# Side-chain variants of a nanobody against an LprI-like protein

The starting design was a 122-residue nanobody modelled against a largely helical surface of a lysozyme inhibitor LprI-like N-terminal domain-containing protein from Alphaproteobacteria. All structures and effects on binding described here were computed, not measured.

Target sequence: MKRLALIALLPVAAFADPSTECSIGLGSQVEIADCVAETEEKANAAMEIMLGFARSSAQELDEITGREVALPALEASQTAWQTYRDAQCDSVGAGFGGGSGTGIAIRSCRVELTRARTKEIEDQIN

Starting nanobody: EVQLVESGGGLVQPGGSLRLSCAASGFTISDDLMSWVRQAPGKGLEWIGRIDKKGNLLYNPSLESLVTISRDNSKNTLYLQMNSLRAEDTATYYCARFGDDEDSGGAYALYWGQGTTVTVSS

In silico complex, binder last:
Amino acid sequence: MKRLALIALLPVAAFADPSTECSIGLGSQVEIADCVAETEEKANAAMEIMLGFARSSAQELDEITGREVALPALEASQTAWQTYRDAQCDSVGAGFGGGSGTGIAIRSCRVELTRARTKEIEDQIN
Amino acid sequence: EVQLVESGGGLVQPGGSLRLSCAASGFTISDDLMSWVRQAPGKGLEWIGRIDKKGNLLYNPSLESLVTISRDNSKNTLYLQMNSLRAEDTATYYCARFGDDEDSGGAYALYWGQGTTVTVSS
């Protein structure tokens, strides 16, 4: 008897590394670091815009239900997430032992986690 | 590749109306969350509103009575209608896409056009 192998569906998590994005067409660590810093600024802006949408949606729900639950829970989750992001990216940076590229690695980590958080927030709206 | 081109800005008198357009290429606008944001000179970004994949609208409460977002899928174009314009509405207006395309590795990234400038002055 032939057994059918159960093929596990693995999520394809191909996160674009911001230092790789910034290396295309740039030749120096200073240029790459500046590009990654700009990318972090844009990632933070995207999250703050999405958080604005989420806050308005949560506030509307609390008004409809008469319960102040959704907005406080969103704010608490965002605070916990930011604490996690900062700790995780400090851990990534510590893996460089203070060597060159530590700053780029920390910021690249923040970009990746902030982009992922923006998607998580959007998925919770409606 | 992905492009967003805003147009329709210019000089308008207080109380006037303007319709901004955002021509999209490299993706289908109904597949992604689309938004309008603005930045007044020397100020931070302010979100105006968004239209989700299903066509549901959400506006910034402070602007809701002044603006209308719509899209024309046959032209792959997003619109912002603005009415009763005031001097404080002077800003650069940006069309924004929240997409999780290949360049972001499945993470959510924001794409913006160059913006179109609206000046409200008598």

Residues are numbered sequentially along each chain, without an antibody numbering scheme. From the nanobody's framework, V37 rested on target I49, and W47 on target G52, F53 and S56. CDR1 placed L33 against target E122, while R50 and L58 of CDR2 both met target F53. In CDR3, F98 lay against target A46, I49, M50, F53 and T118, with L110 also on A46. Binder Y108 contacted target M50, T118, K119 and E122 and shared a backbone hydrogen bond with R115. Binder D100 formed a salt bridge with target K119, and binder A107 touched target F15 and R115.

Each variant was built on, and compared with, the best design so far, termed the baseline.

## 1. L58K, D100H and S104D

When L58K, D100H and S104D were made together, predicted recognition of the target deteriorated. In the baseline, L58 had rested on target F53, D100 had paired with target K119, and S104 had grazed target F15. The variant could not be placed reliably, so no single edit could be blamed. None was kept.

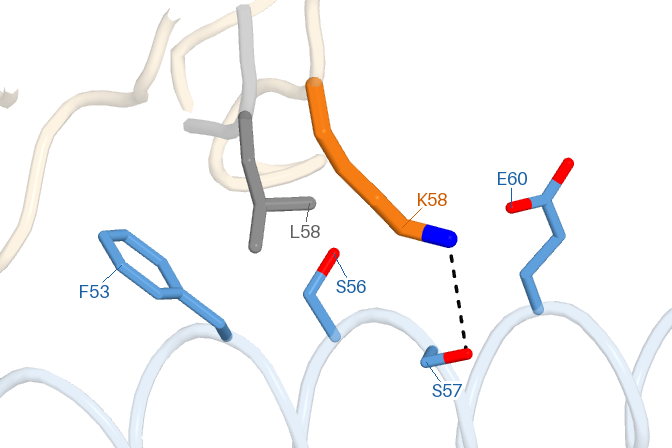
The L58K edit near target F53, S56, S57 and E60, with the old side chain in gray, the new one in orange and target residues in blue. Dashes in these pictures mark polar contacts in a single prediction; the discussion ignores those that don't recur across predictions.

## 2. R50W

For R50W, the model expected binding to hold. Arginine had leaned on target F53, and tryptophan retained that contact while reaching target M50 and I125. A large aromatic ring could apparently stand in for the long arginine side chain, but the added nonpolar contact brought no clear benefit, and R50 stayed.

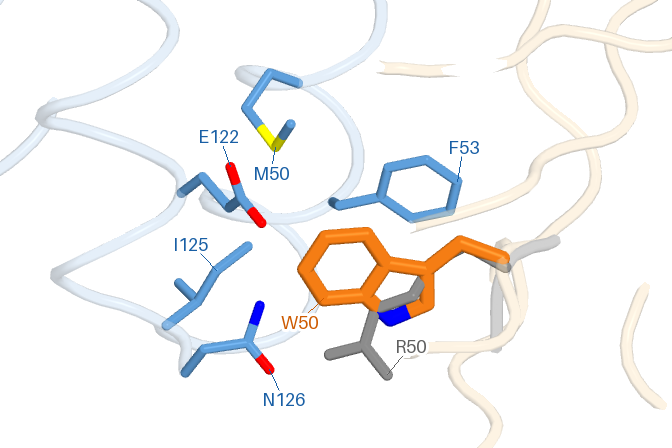
R50W with target M50, F53, E122, I125 and N126.

## 3. F98T

With F98T, predicted binding went down sharply. The phenylalanine had covered the mostly hydrophobic patch of target A46, I49, M50, F53 and T118, and without it no dependable pose emerged. Threonine was probably too small and polar to replace the ring. The baseline kept F98.

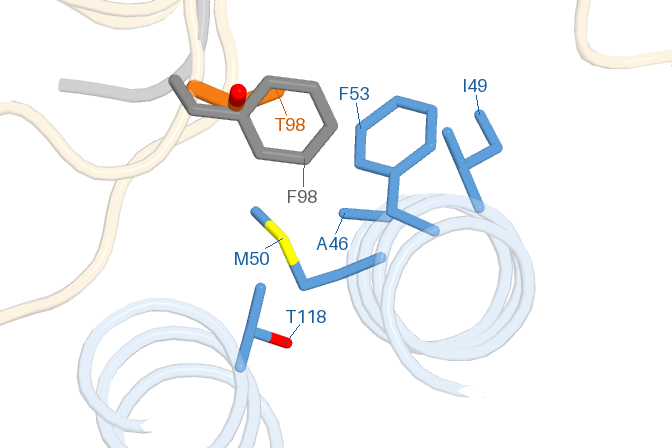
F98T laid onto the earlier design's pose, beside target A46, I49, M50, F53 and T118.

## 4. L58Q

Once L58Q was made, modelled recognition improved. Leucine had offered only nonpolar contact with target F53. Glutamine preserved this and formed hydrogen bonds to the F53 backbone and to target S57, while binder R50 gained contact with target I125. The amide plausibly satisfied polar groups that leucine could not. This variant became the baseline.

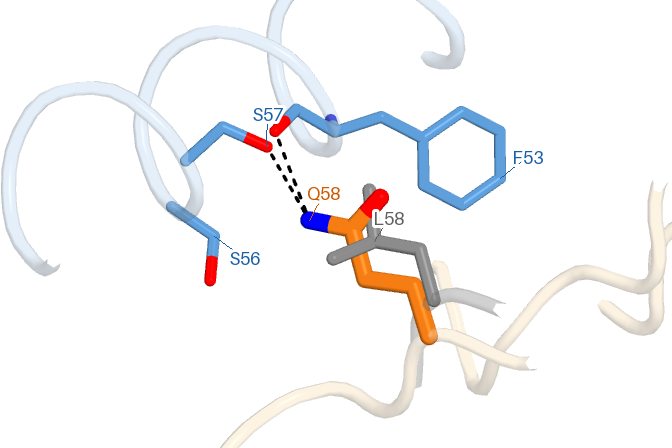
L58Q with target F53, S56 and S57.

## 5. S104G

For S104G, binding was expected to rise. Neither serine nor glycine made a persistent target contact from this CDR3 position, although binder L33 now reached target F53. Glycine permits backbone angles that other residues disfavor, so the loop may have settled differently, but direct contacts did not explain the gain. The edit was carried forward.

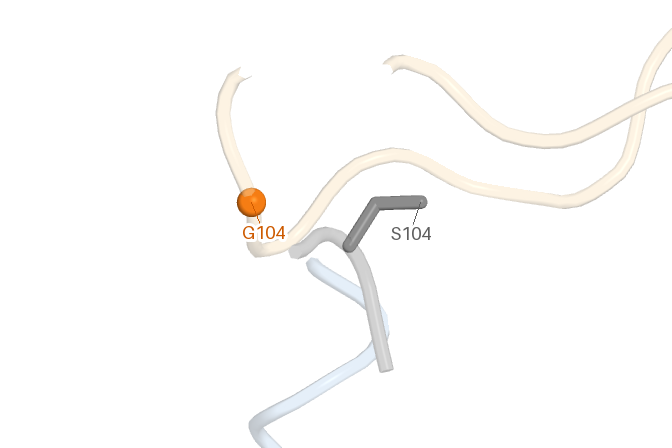
S104G, with the old binder laid onto the new pose and no target residue near enough to draw.

## 6. G105K

Computed binding stayed about level with G105K. This CDR3 glycine had only brushed target A14 and A16, and lysine found no lasting partner. Its charged tip probably remained in solvent, where it would matter little. The baseline was unchanged.

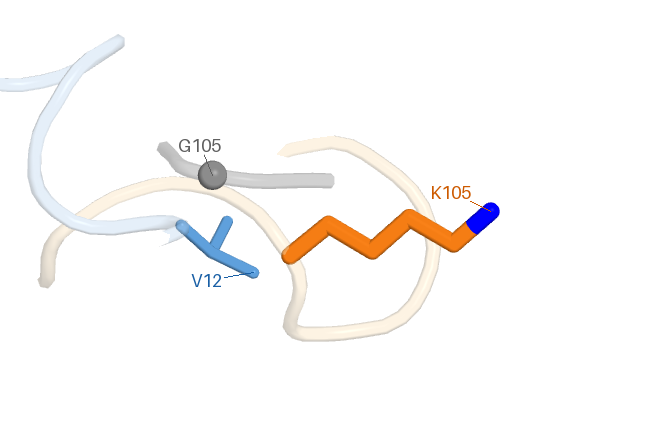
G105K near target V12, with the old binder laid onto the new pose.

## 7. F98I, Y108T and L110F

When F98I, Y108T and L110F were combined, predicted recognition deteriorated severely. In the baseline, F98 covered the hydrophobic patch, L110 sat on target A46, and Y108 lay along target T118 and K119 while hydrogen bonding to E122. The variant had no well-defined placement. Removing two rings and adding another nearby probably spoiled the fit of CDR3, though the individual effects could not be separated. All three edits were discarded.

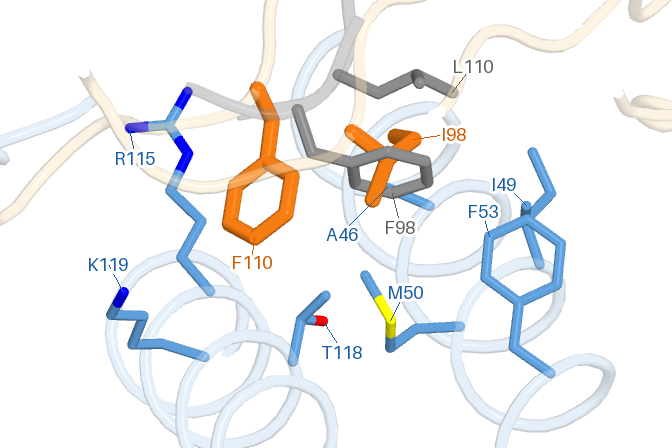
F98I and L110F with target A46, I49, M50, F53, R115, T118 and K119.

## 8. G105V

For G105V, the model anticipated little change in binding. Valine settled against target I24, where glycine had merely skimmed target A14 and A16. The new hydrophobic contact seemed too peripheral to count for much, and glycine was retained.

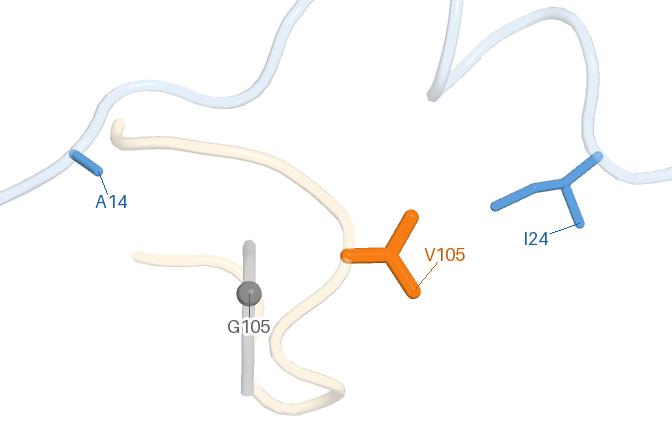
G105V with target A14 and I24.

## 9. L110I

With L110I, modelled binding went down steeply. Leucine had pressed against target A46, whereas the isoleucine variant yielded no trustworthy pose. The two residues are isomers of similar hydrophobicity, which pointed to shape as the cause: isoleucine branches next to the backbone, where there may have been little room. L110 remained.

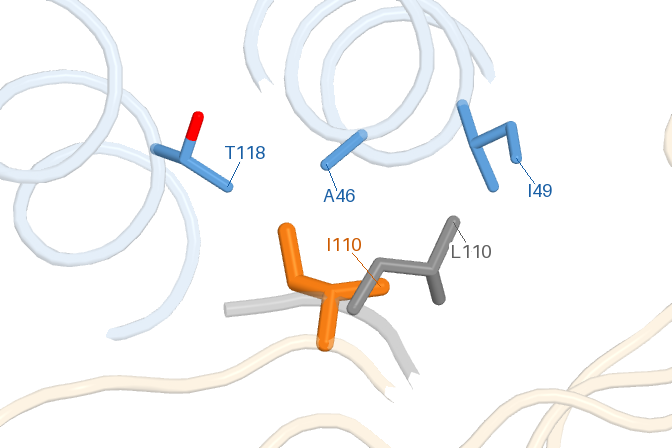
L110I laid onto the earlier design's pose, beside target A46, I49 and T118.

## 10. R50I, D100L and A107T

Once R50I, D100L and A107T were introduced, predicted recognition became far poorer. Binder R50 had contacted target F53 and I125, and A107 had met target R115, while D100 had no stable partner in this baseline. The variant's position on the target was uncertain. Shortening residue 50 or crowding residue 107 could each have contributed, but neither was isolated here. The baseline stood.

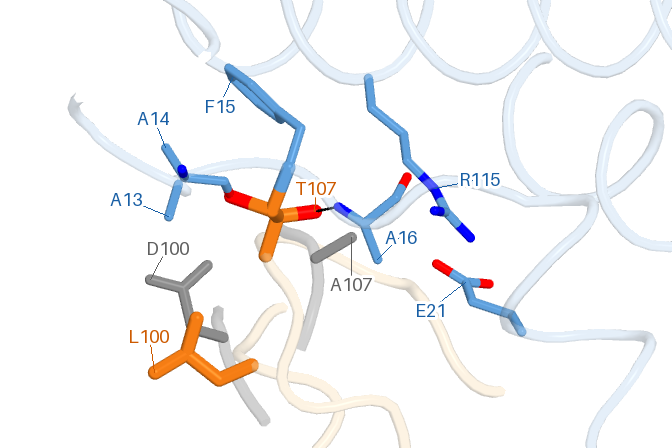
A107T and D100L with target A13, A14, F15, A16, E21 and R115.

## 11. R50H

For R50H, the model expected binding to fall markedly. Arginine had spanned target F53 and I125, and the histidine variant could not be positioned with confidence. Since tryptophan had been tolerated, loss of positive charge was an unlikely explanation by itself. Histidine more probably lacked the size or reach of the other two. The edit was rejected.

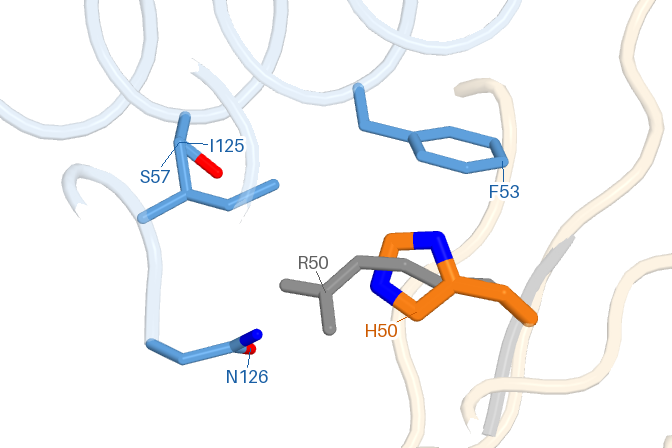
R50H laid onto the earlier design's pose, beside target F53, S57, I125 and N126.

## 12. G106I

Predicted binding went down with G106I. Glycine had made no regular contact, isoleucine scarcely reached target R115, and binder L33 lost its contact with target F53. A bulky, branched residue may have restricted CDR3 while offering almost nothing in return. G106 was kept.

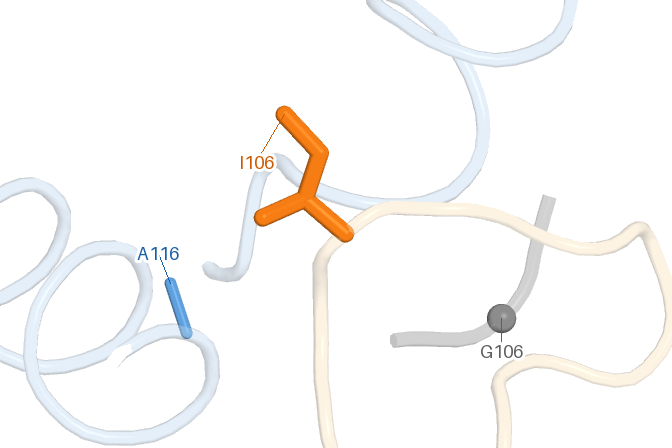
G106I near target A116, with the old binder laid onto the new pose.

## 13. Q58W

When Q58W was made, modelled recognition deteriorated greatly. Glutamine had lain against target F53 and hydrogen bonded to its backbone and to target S57, but tryptophan gave no reliable complex. A rigid indole cannot reproduce an amide's hydrogen bonding and was perhaps also too large for the site. Q58 stayed in the baseline.

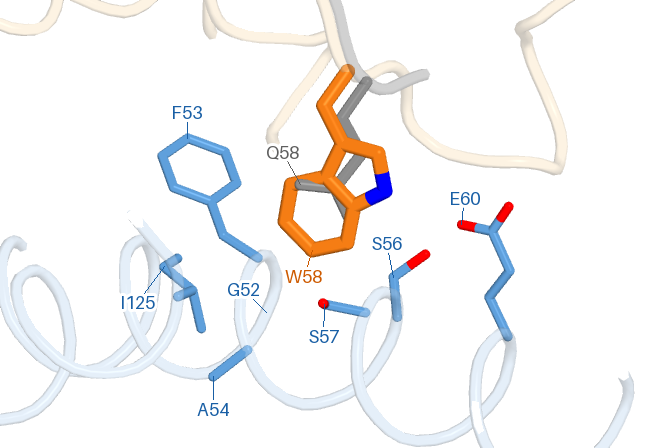
Q58W with target G52, F53, A54, S56, S57, E60 and I125.

## 14. D52N

For D52N, the model expected binding to rise. Both aspartate and asparagine at this CDR2 position only grazed target N126, but binder R50 gained a hydrogen bond to that residue's backbone. N126 ended the modelled target chain, so removing a negative charge may have eased repulsion from the terminus or freed R50 to engage it. The edit joined L58Q and S104G in the baseline.

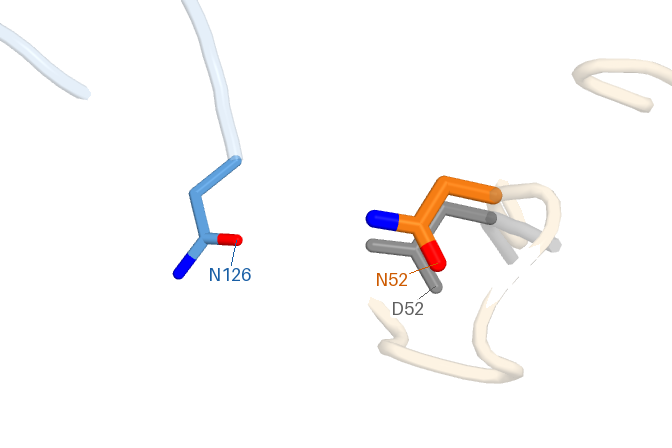
D52N beside target N126.

## 15. G105I

With G105I, computed binding stayed roughly where it was. Glycine had no consistent contact in this baseline, while isoleucine rested on target F15. As with valine, an extra nonpolar contact made no clear difference, suggesting a permissive position at the edge of the interface. The edit was not adopted.

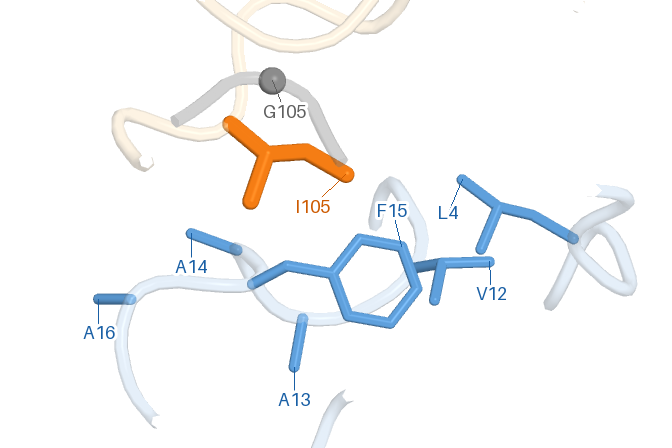
G105I with target L4, V12, A13, A14, F15 and A16.

## 16. G104S, A109R and L110M

When G104S, A109R and L110M were made together, predicted recognition improved. Methionine kept leucine's contact with target A46 and extended to target I49. Arginine lay against target R115, which alanine had hardly reached, although this brought like charges close. The restored S104 had no steady contact, whereas glycine had brushed target F15.

Elsewhere, binder K53 was no longer near the similarly charged target K119, while binder L33 and F98 lost contact with target M50 and F53, respectively. A better fit of flexible, unbranched methionine was one plausible contribution, but the gain could be assigned only to the set. All three edits were carried forward.

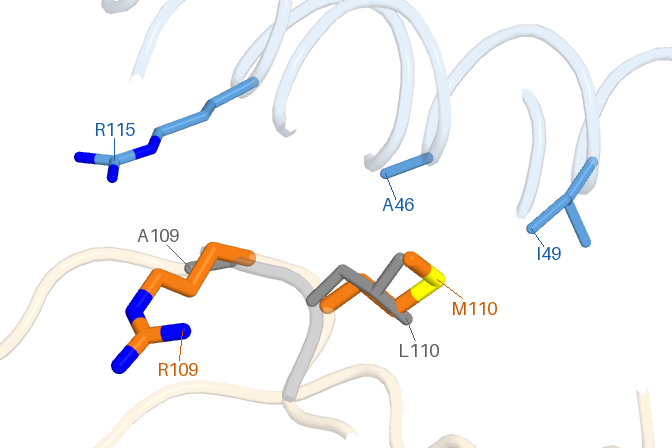
L110M and A109R with target A46, I49 and R115.

## 17. G106N

For G106N, binding was expected to fall. Glycine had lightly touched target F15, and asparagine made similarly faint contact with target A116 and K119. Binder R50 regained target I125, F98 regained target F53, and D100 formed a salt bridge with target K119, so the contacts did not explain the decline. Together with G106I, the result suggested that the loop favored glycine's backbone freedom here. The edit was dropped.

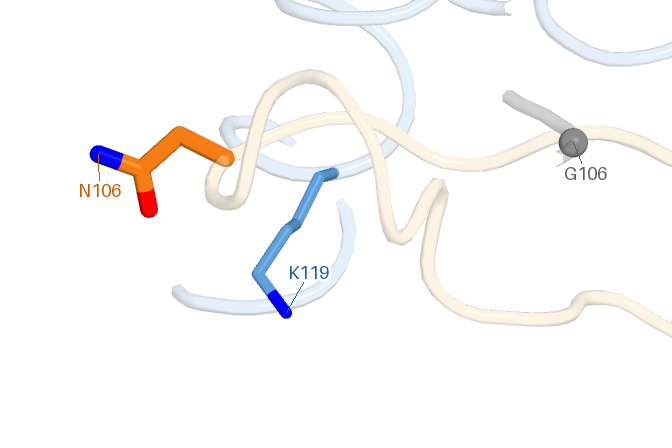
G106N near target K119, with the old binder laid onto the new pose.

## The final design and the target's preferences

Variant 16 was the best overall, with a confidently modelled interface and far better predicted binding than the starting design. It differed from the start by D52N, L58Q, A109R and L110M, position 104 having returned to serine.

Final nanobody: EVQLVESGGGLVQPGGSLRLSCAASGFTISDDLMSWVRQAPGKGLEWIGRINKKGNLQYNPSLESLVTISRDNSKNTLYLQMNSLRAEDTATYYCARFGDDEDSGGAYRMYWGQGTTVTVSS

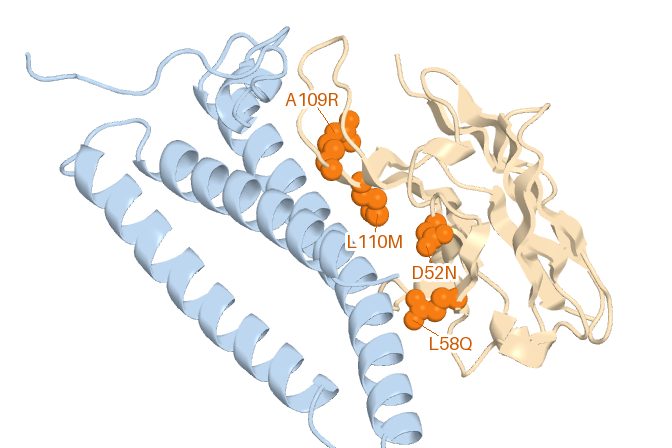
The whole final complex, with the target in pale blue, the binder in pale orange and side chains that differ from the start as orange spheres.

The predictions favored a binder that closely covered the target's hydrophobic helix face from A46 to F53. This meant phenylalanine at binder position 98 and, at 110, a nonpolar side chain without a branch next to the backbone: leucine, or methionine as part of the final combination. Binder L33, V37 and W47 also met this face but were never varied. Binder Y108 bound along target T118, K119 and E122 in the model, and R109 beside target R115, though neither was tested alone.

In CDR2, the predictions favored a long or large residue at 50, neutral asparagine over aspartate at 52, and glutamine at 58 to combine contact on target F53 with hydrogen bonding. The preference at 52 may depend on where the target chain ended, since the sequence could be one domain of a longer protein.

In the CDR3 loop, glycine outperformed serine at 104 when tested alone, while position 105 accepted lysine, valine and isoleucine without benefit. The changes to avoid, according to the predictions, were a small polar residue at 98, isoleucine at 110, histidine at 50, a bulky ring at 58 and replacement of glycine at 106.